The target is a FeoC-like transcriptional regulator from an unclassified Thioalkalivibrio, or possibly one domain of it: MLLSRLTDYLAHRGRASLREIALGVEADPGALRGMLSLLERKGCVRRLGADQRCSECTRCPAGTTEVYEWCGSALQ

The starting design is an antibody Fv: VH: EVQLVESGGGLVQPDGSLRLSCAVSGYPSEDDLSLNWIRQTPGKGLEWVASVGPEGSTDYNPSVKGRITISRDGSKNTFYLQMNSLRAEDTAVYYCAKAVLRKLTVYFDVWGQGTLVTVSS VL: DIQLTQSPSSLSASVGDRVTITCRASKSLLFMGNNTLNWYQQKPGRAPKLLIYAASNLQSGVPSRFSGSGSGTHFTLTISSLQPEDFATYYCQQYYKGLYTFGQGTKVEIK

This is the structural model for those sequences.
Amino acid sequence: MLLSRLTDYLAHRGRASLREIALGVEADPGALRGMLSLLERKGCVRRLGADQRCSECTRCPAGTTEVYEWCGSALQ
Amino acid sequence: EVQLVESGGGLVQPDGSLRLSCAVSGYPSEDDLSLNWIRQTPGKGLEWVASVGPEGSTDYNPSVKGRITISRDGSKNTFYLQMNSLRAEDTAVYYCAKAVLRKLTVYFDVWGQGTLVTVSS
Amino acid sequence: DIQLTQSPSSLSASVGDRVTITCRASKSLLFMGNNTLNWYQQKPGRAPKLLIYAASNLQSGVPSRFSGSGSGTHFTLTISSLQPEDFATYYCQQYYKGLYTFGQGTKVEIK
């Protein structure tokens, strides 16, 4: 299943950009964004870069902060 | 075709600093993952040092963390390795290399010619 | 942290010989159905050049006398008929949890 491939990939890599994840799981970035948002809401992943790099520079374009870090399963 | 050219090597005193540059030319591919610095000594062979992704994320070999910083200047298609508090064991040929991801493996498909860094004892 | 150990450290061979080099990983390199071990060739004074990725996939432009095999923790690089240009040092490499590591190298010399 794509969701299990996504979680396995991130758990192995520790962190990865949306581009890397799409390459690794061979899936459309659009489909992955929905799943990553779900995992983020559950506390399984964290989106990086947006809270630090954007505050230190000018406006960041959409997509430049799509780096995710595996946080493990926080639910149950 | 991507080409990588290192520069900035030379002789430096212990506890000194040096900045290496890697000029990048050619078209990126969809498989491109990161730019990397890899060093080589006769005693330790090949050792990965640091990586930077196109979105600016970085990773470091624990052996150099805290002394070495990788960075990217997107406006110049150039990546840098800032090395501080240099030690004799940092003497090596430093390569810039491009990593790609295929079949779930990450490998270096393009390398520069290398630049020598010598830390005098 | 994954260690890669190559065997032998060096060997002497003649043109036309079959050469086999091994790489052993301290932990399985099988990830989501792929063996994530790569092989490089390096000639003196030159940068390494990729030969094989994901254990057995020959890189474009690499002669077919090179082949890779193995799975999990044990991998081999084979040169079926050694040519003069094949005298070099060979390295295996892997990537795991943000870290890249190389084997210590195997030097192939003229007998």
């Amino acid at each position: 299943m794509l969701l299990s491939r996504l979680t396995d990939y991130l758990a192995h890599r520790g962190r990865a950009s949306l581009r890397e994840i799409a390459l690794g799981v061979e899936a459309d970035p659009g489909a992955l964004r929905g799943m990553l948002s779900l995992l983020e809401r559950k506390g399984c992943v964290r989106r990086l870069g947006a809270d630090q790099r954007c505050s230190e520079c000018t406006r960041c374009p959409a997509g430049t902060t799509e780096v995710y870090e595996w946080c493990g399963s926080a639910l149950q | 075709e991507v080409q990588l050219v290192e520069s900035g090597g030379g002789l430096v005193q212990p506890d000194g600093s040096l900045r290496l540059s890697c000029a990048v030319s050619g078209y990126p591919s969809e498989d491109d993952l990161s730019l990397n610095w890899i060093r080589q000594t006769p005693g330790k062979g090949l050792e990965w040092v640091a990586s930077v992704g196109p979105e600016g994320s970085t990773d470091y070999n624990p052996s150099v963390k805290g002394r070495i910083t990788i960075s990217r200047d997107g406006s110049k298609n150039t990546f840098y390795l800032q090395m501080n508090s240099l030690r004799a064991e940092d003497t090596a040929v430093y390569y810039c290399a491009k990593a790609v991801l295929r079949k779930l493996t990450v490998y270096f498909d393009v390398w520069g010619q290398g630049t020598l860094v010598t830390v005098s004892s | 942290d994954i260690q890669l150990t190559q065997s032998p450290s060096s060997l002497s061979a003649s043109v036309g010989d079959r050469v086999t080099i091994t790489c052993r990983a301290s932990k399985s390199l099988l990830f989501m159905g792929n063996n994530t071990l790569n092989w490089y060739q390096q000639k003196p004074g030159r940068a390494p050049k990729l030969l094989i990725y994901a254990a057995s996939n020959l890189q474009s432009g690499v002669p077919s006398r090179f082949s890779g095999s193995g799975s999990g923790t044990h991998f081999t690089l084979t040169i079926s008929s050694l040519q003069p240009e094949d005298f070099a040092t060979y390295y295996c490499q892997q990537y795991y949890k943000g870290l890249y590591t190389f084997g210590q190298g195997t030097k192939v010399e003229i007998k």

Nothing here rests on binding measurements; all structures and effects are predicted. Numbering is sequential along each chain. Binder residues carry HC (heavy chain) or LC (light chain), and unlabelled residues are the target's.

At the start, LC Phe31, Met32, Tyr95 and Tyr96 cover a helical face running from the target's Arg5 to Arg13. From CDR-H3, HC Leu101 meets Glu20 and Leu23, while HC Leu104 rests on Tyr9 and Gly24 and hydrogen-bonds to Arg13 through its backbone. HC Leu33 also contacts Glu20, and HC Glu55 lies on Val67. Further backbone hydrogen bonds link HC Glu30 and Asp32 to Arg19, and HC Thr58 to Arg15.

Is HC E55K/S57R predicted to hold the target more firmly than the starting design does?

No, less firmly. HC Glu55 lies on Val67 and HC Ser57 grazes Arg15, but the mutant has no reliable pose. Adding positive charges near an arginine may cause repulsion. The starting design stays.

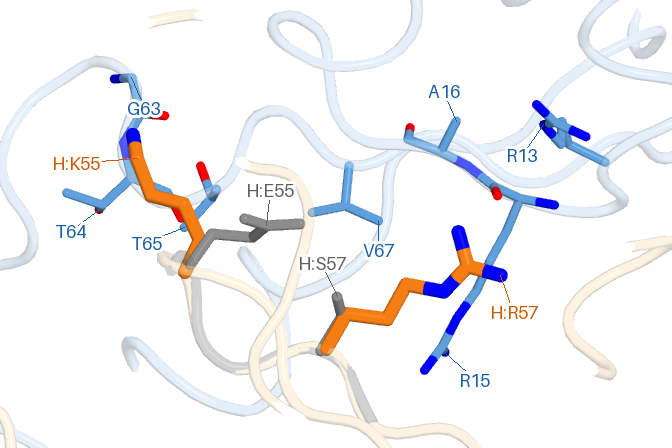
HC E55K/S57R is laid onto the earlier pose near target Arg15 and Val67, with old side chains gray, new ones orange and target residues blue. These views use one predicted model apiece and draw its polar contacts as dashes; the text counts only contacts that most of the models share.

Would HC V106I count as affinity-maturing in the model?

Yes, predicted affinity improves. Valine only brushes Arg13, whereas isoleucine, one carbon larger, packs against it, probably filling space beside the arginine's hydrocarbon stem. This becomes the best design so far, on which further mutants build.

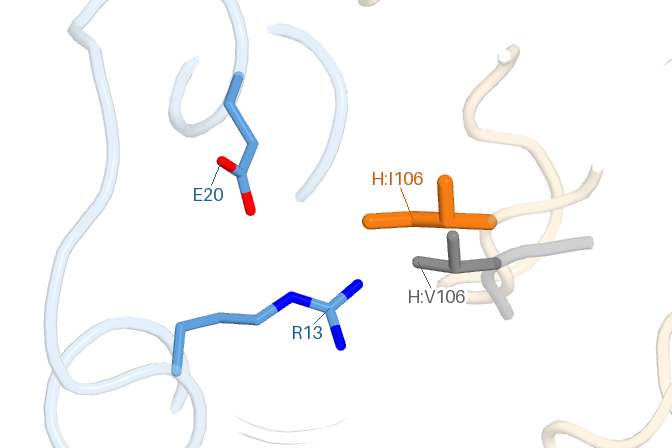
HC V106I is shown with target Arg13 and Glu20.

How is HC L33P/L104G expected to fare against the best design so far?

Far worse, with no dependable pose. Glycine removes the HC Leu104 side chain that covers Tyr9 and Gly24, while proline may distort the loop where HC Leu33 meets Glu20. Either could be responsible, and neither is kept.

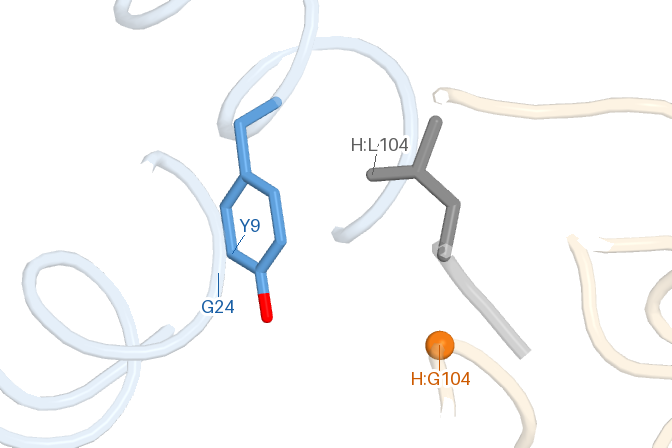
HC L104G is shown with target Tyr9 and Gly24.

Does predicted binding survive HC L33Y/LC F31Y intact?

No, it weakens greatly, and the pose becomes uncertain. HC Leu33 beside Glu20 gives way to a bulkier ring. LC Phe31, which nestles against Tyr9, His12 and Arg13, gains a hydroxyl that may be costly to bury. Both mutations are dropped.

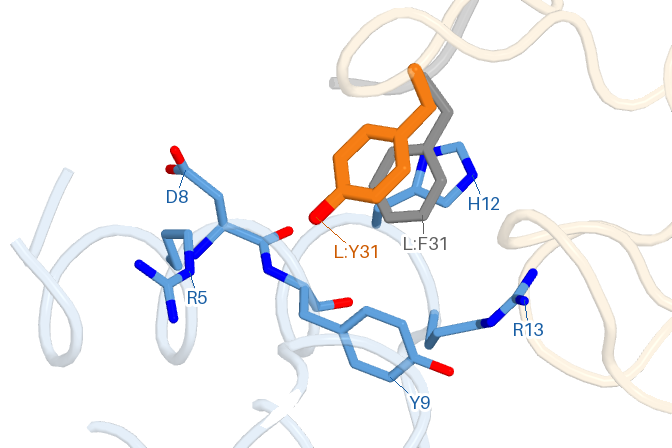
LC F31Y is shown with target Tyr9, His12 and Arg13.

Does HC L33F/LC F31Y give a firmer modelled grip than the best design so far?

No, a far looser one, again without a trustworthy pose, so it is discarded. Omitting the hydroxyl at HC 33 brings no rescue. Ring bulk near Glu20 and the tyrosine at LC 31 both remain suspects.

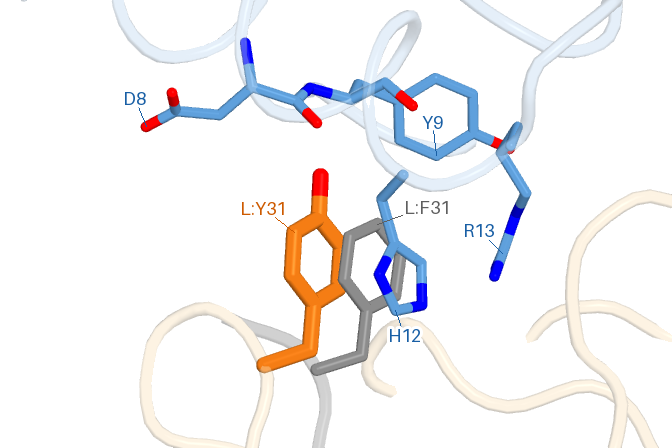
LC F31Y is shown among target Asp8, Tyr9, His12 and Arg13.

Would HC L101V/LC Y95Q be expected to mature affinity?

No, predicted affinity erodes sharply. HC Leu101 sits against Leu23 and Gly24, but the shorter valine scarcely reaches Tyr9 and Leu23. Glutamine gives up the packing of LC Tyr95 on Arg13. The pose shifts, and new contacts with Val67, Arg15 and Asp8 apparently cannot compensate. The pair is rejected.

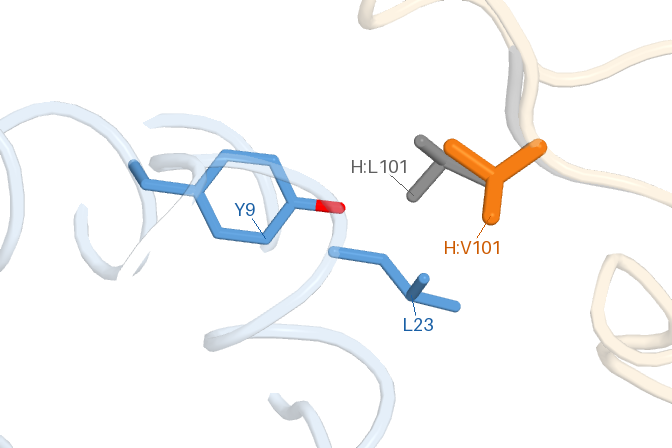
HC L101V is shown with target Tyr9 and Leu23, the old binder laid onto the new pose.

How does HC L104N/LC G98N compare in the predictions?

It fares better and becomes the best design so far. HC Asn104 gives up the leucine's contacts with Tyr9 and Arg13, but stays against Gly24 and hydrogen-bonds to its backbone, which an amide is well suited to do. LC Asn98 lightly touches Arg13, Gly14 and Arg15, where glycine made no lasting contact.

The binder also shifts: HC Glu30 gains a salt bridge with Arg19 and HC Ser57 a hydrogen bond to Arg15, while HC Asp32, Leu33 and Leu101 lose contacts. The gain cannot be assigned to either mutation alone.

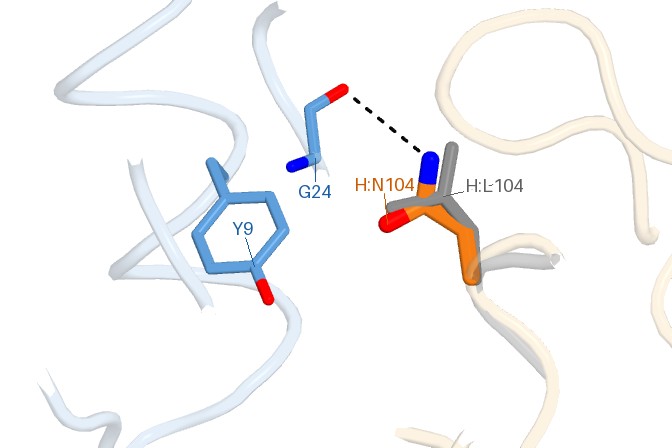
HC L104N is shown with target Tyr9 and Gly24, the old binder laid onto the new pose.

Does computed binding come through HC E55W/G56S intact?

Yes, and it improves, so both mutations are carried forward. HC Glu55 by now only skims Arg15 and Val67. Tryptophan spreads across Leu48, Gly49, Gln52 and Val67 and hydrogen-bonds to the Thr65 backbone. HC Pro54 also settles on Val67, although HC Asn104 loses its hydrogen bond. HC 56 has no stable contact before or after, so the broad indole ring is the likelier cause, though it is not tested alone.

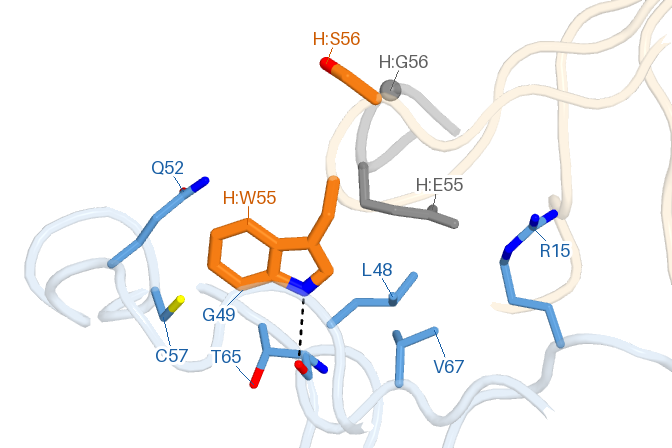
HC E55W/G56S is shown with target Leu48, Gly49, Gln52, Thr65 and Val67.

Is the target predicted to be bound more firmly with HC S57G?

No, less firmly, and HC Ser57 stays. Serine both packs against Arg15 and hydrogen-bonds to it, whereas glycine hardly touches it. New hydrogen bonds appear elsewhere, but HC Asp31 loses a salt bridge with Arg19 and HC Trp55 leaves Leu48. The small hydroxyl side chain seems to help seat the binder.

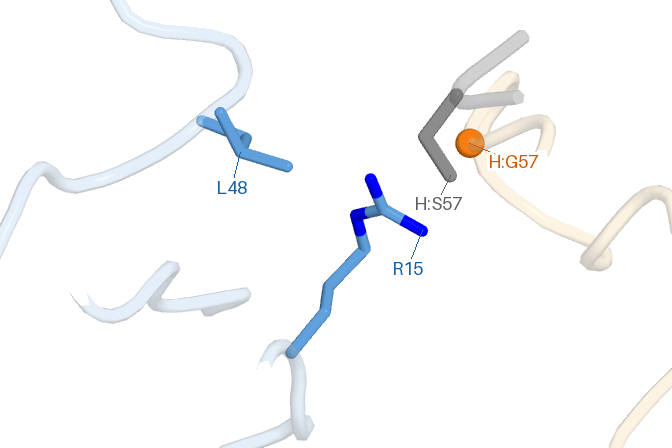
HC S57G is shown with target Arg15 and Leu48.

Would HC D31E be an affinity-maturing mutation, as modelled?

No, predicted affinity stays about flat, and it is not adopted. HC Asp31 forms a salt bridge with Arg19, while the longer glutamate finds no consistent partner. That bridge may be dispensable, perhaps because HC Glu30 also pairs with Arg19.

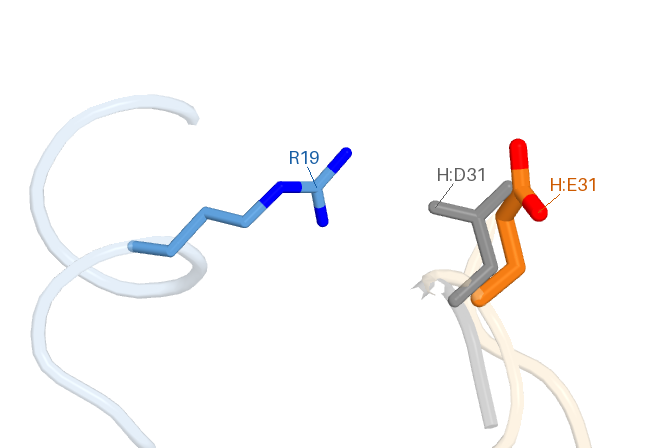
HC D31E is shown with target Arg19.

How does HC E30Q/LC Y95H fare by prediction?

Worse, so it is set aside. Neutral glutamine loses the salt bridge, packing and backbone hydrogen bond that HC Glu30 makes with Arg19. LC Tyr95 lies against Arg13 and hydrogen-bonds to its backbone, but the smaller histidine only brushes His12 and Arg13. The HC Ser57 hydrogen bond and HC Ile106 packing also go. Either mutation could explain the decline.

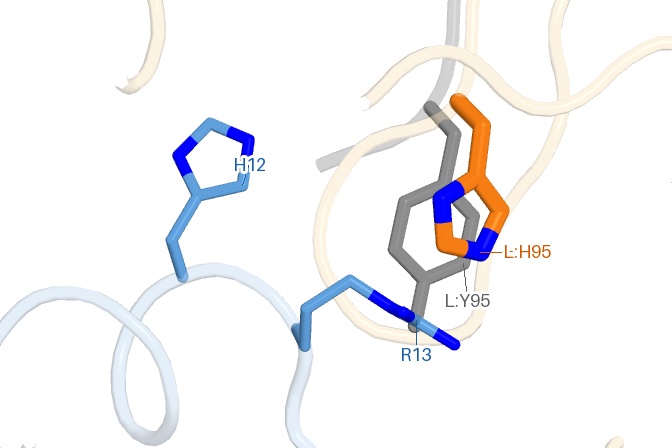
LC Y95H is shown with target His12 and Arg13.

Is binding expected to survive LC F31L/Y95L intact?

No, predicted binding weakens, and both aromatic residues stay. LC Leu31 keeps Tyr9 and His12 but loses Arg13, while LC Leu95 lacks the tyrosine's hydrogen bond and close packing. The pose shifts, adding HC Trp55 contacts but breaking the salt bridges to Arg19. Flat rings may suit Arg13 better than branched side chains do.

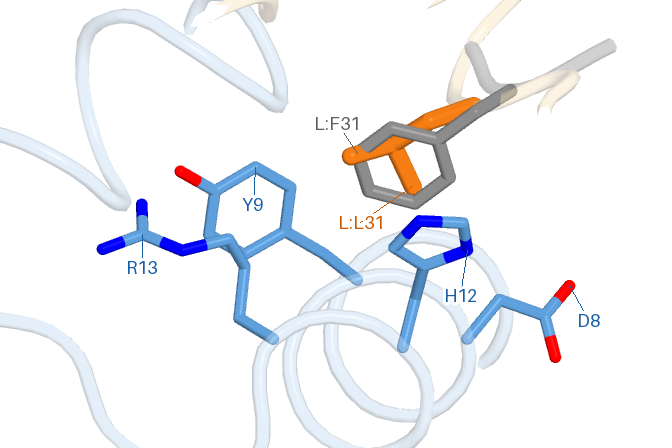
LC F31L is shown with target Tyr9, His12 and Arg13.

Does HC L33F/S57N tighten the modelled hold on the target?

No, it loosens it greatly and is not kept. Phenylalanine packs on Arg13 and Glu20, which HC Leu33 now only grazes, but asparagine loses the grip of HC Ser57 on Arg15. Contacts with Arg19 and Val67 are also lost, despite new hydrogen bonds elsewhere. Closer packing at one position need not improve the whole interface.

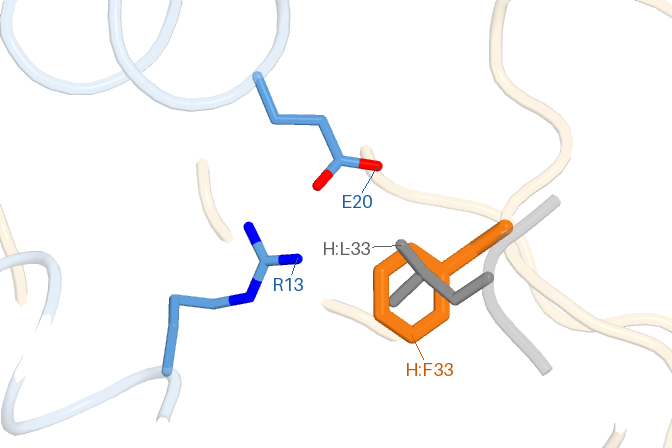
HC L33F is shown with target Arg13 and Glu20.

Would HC D59E/N104D be predicted to mature affinity?

No, predicted affinity falls steeply, and both mutations are discarded. HC Glu59 keeps the aspartate's salt bridge with Arg15 and adds packing, but comes close to the negatively charged Glu69. HC Asp104 touches Tyr9 and Gly24 as lightly as asparagine does, yet brings a charge with no evident partner. Repulsion, the unpaired charge or both may be responsible.

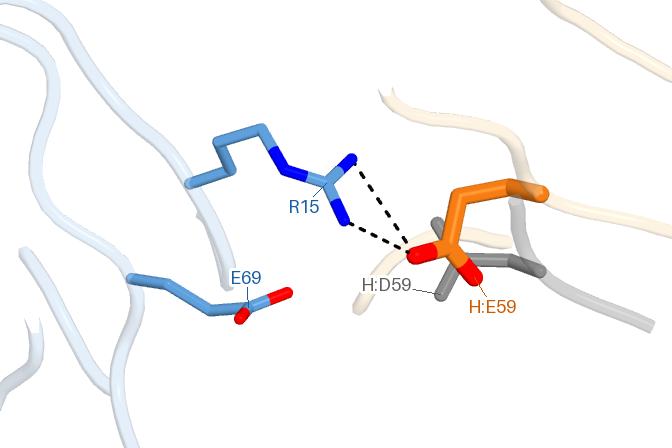
HC D59E is shown with target Arg15 and Glu69.

How does HC L101I compare with the best design so far in the model?

It fares about equally, so HC Leu101 stays. Isoleucine keeps the contact with Glu20 and adds one with Arg13, without evident benefit. The position appears to accept either shape at this size.

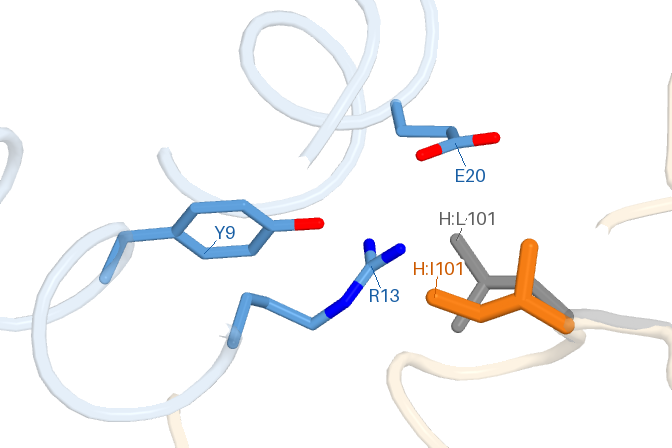
HC L101I is shown with target Arg13 and Glu20.

The best design overall carries HC E55W/G56S/L104N/V106I and LC G98N. It has a confidently modelled interface and is predicted to bind far better than the start: VH: EVQLVESGGGLVQPDGSLRLSCAVSGYPSEDDLSLNWIRQTPGKGLEWVASVGPWSSTDYNPSVKGRITISRDGSKNTFYLQMNSLRAEDTAVYYCAKAVLRKNTIYFDVWGQGTLVTVSS VL: DIQLTQSPSSLSASVGDRVTITCRASKSLLFMGNNTLNWYQQKPGRAPKLLIYAASNLQSGVPSRFSGSGSGTHFTLTISSLQPEDFATYYCQQYYKNLYTFGQGTKVEIK

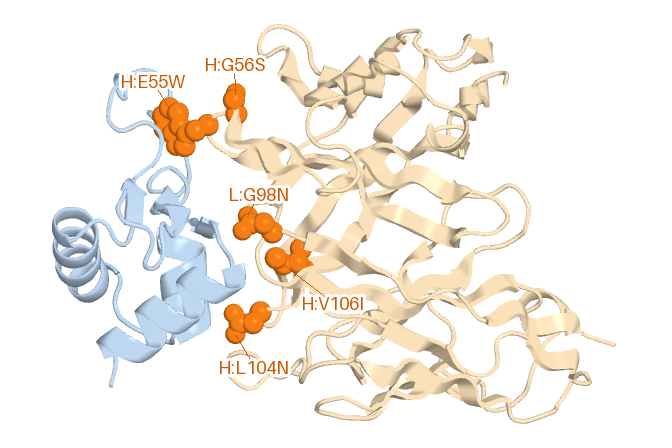
The whole final complex is shown with the target pale blue, the binder pale orange and side chains that differ from the start as orange spheres.

The predictions favor a binder that gives each interface arginine suitable partners. Arg13 suits the rings of LC Phe31 and Tyr95, with isoleucine at HC 106. Arg15 suits serine at HC 57 and aspartate at HC 59. Arg19 pairs with glutamate at HC 30, while the bridge from HC Asp31 appears optional. LC Met32, Tyr96 and Lys97 cover the helix from Arg5 to His12, and leucine or isoleucine serves at HC 101 beside Glu20. The better designs also place tryptophan at HC 55 over Leu48 and Val67, and a neutral amide at HC 104 near Gly24.

The predictions disfavor glycine at HC 57. With less certainty, because these mutations come in pairs, they also argue against positive charges near Arg15, a longer acid near Glu69, aspartate or glycine at HC 104, valine at HC 101, proline or aromatic rings at HC 33, and replacing HC Glu30, LC Phe31 or LC Tyr95.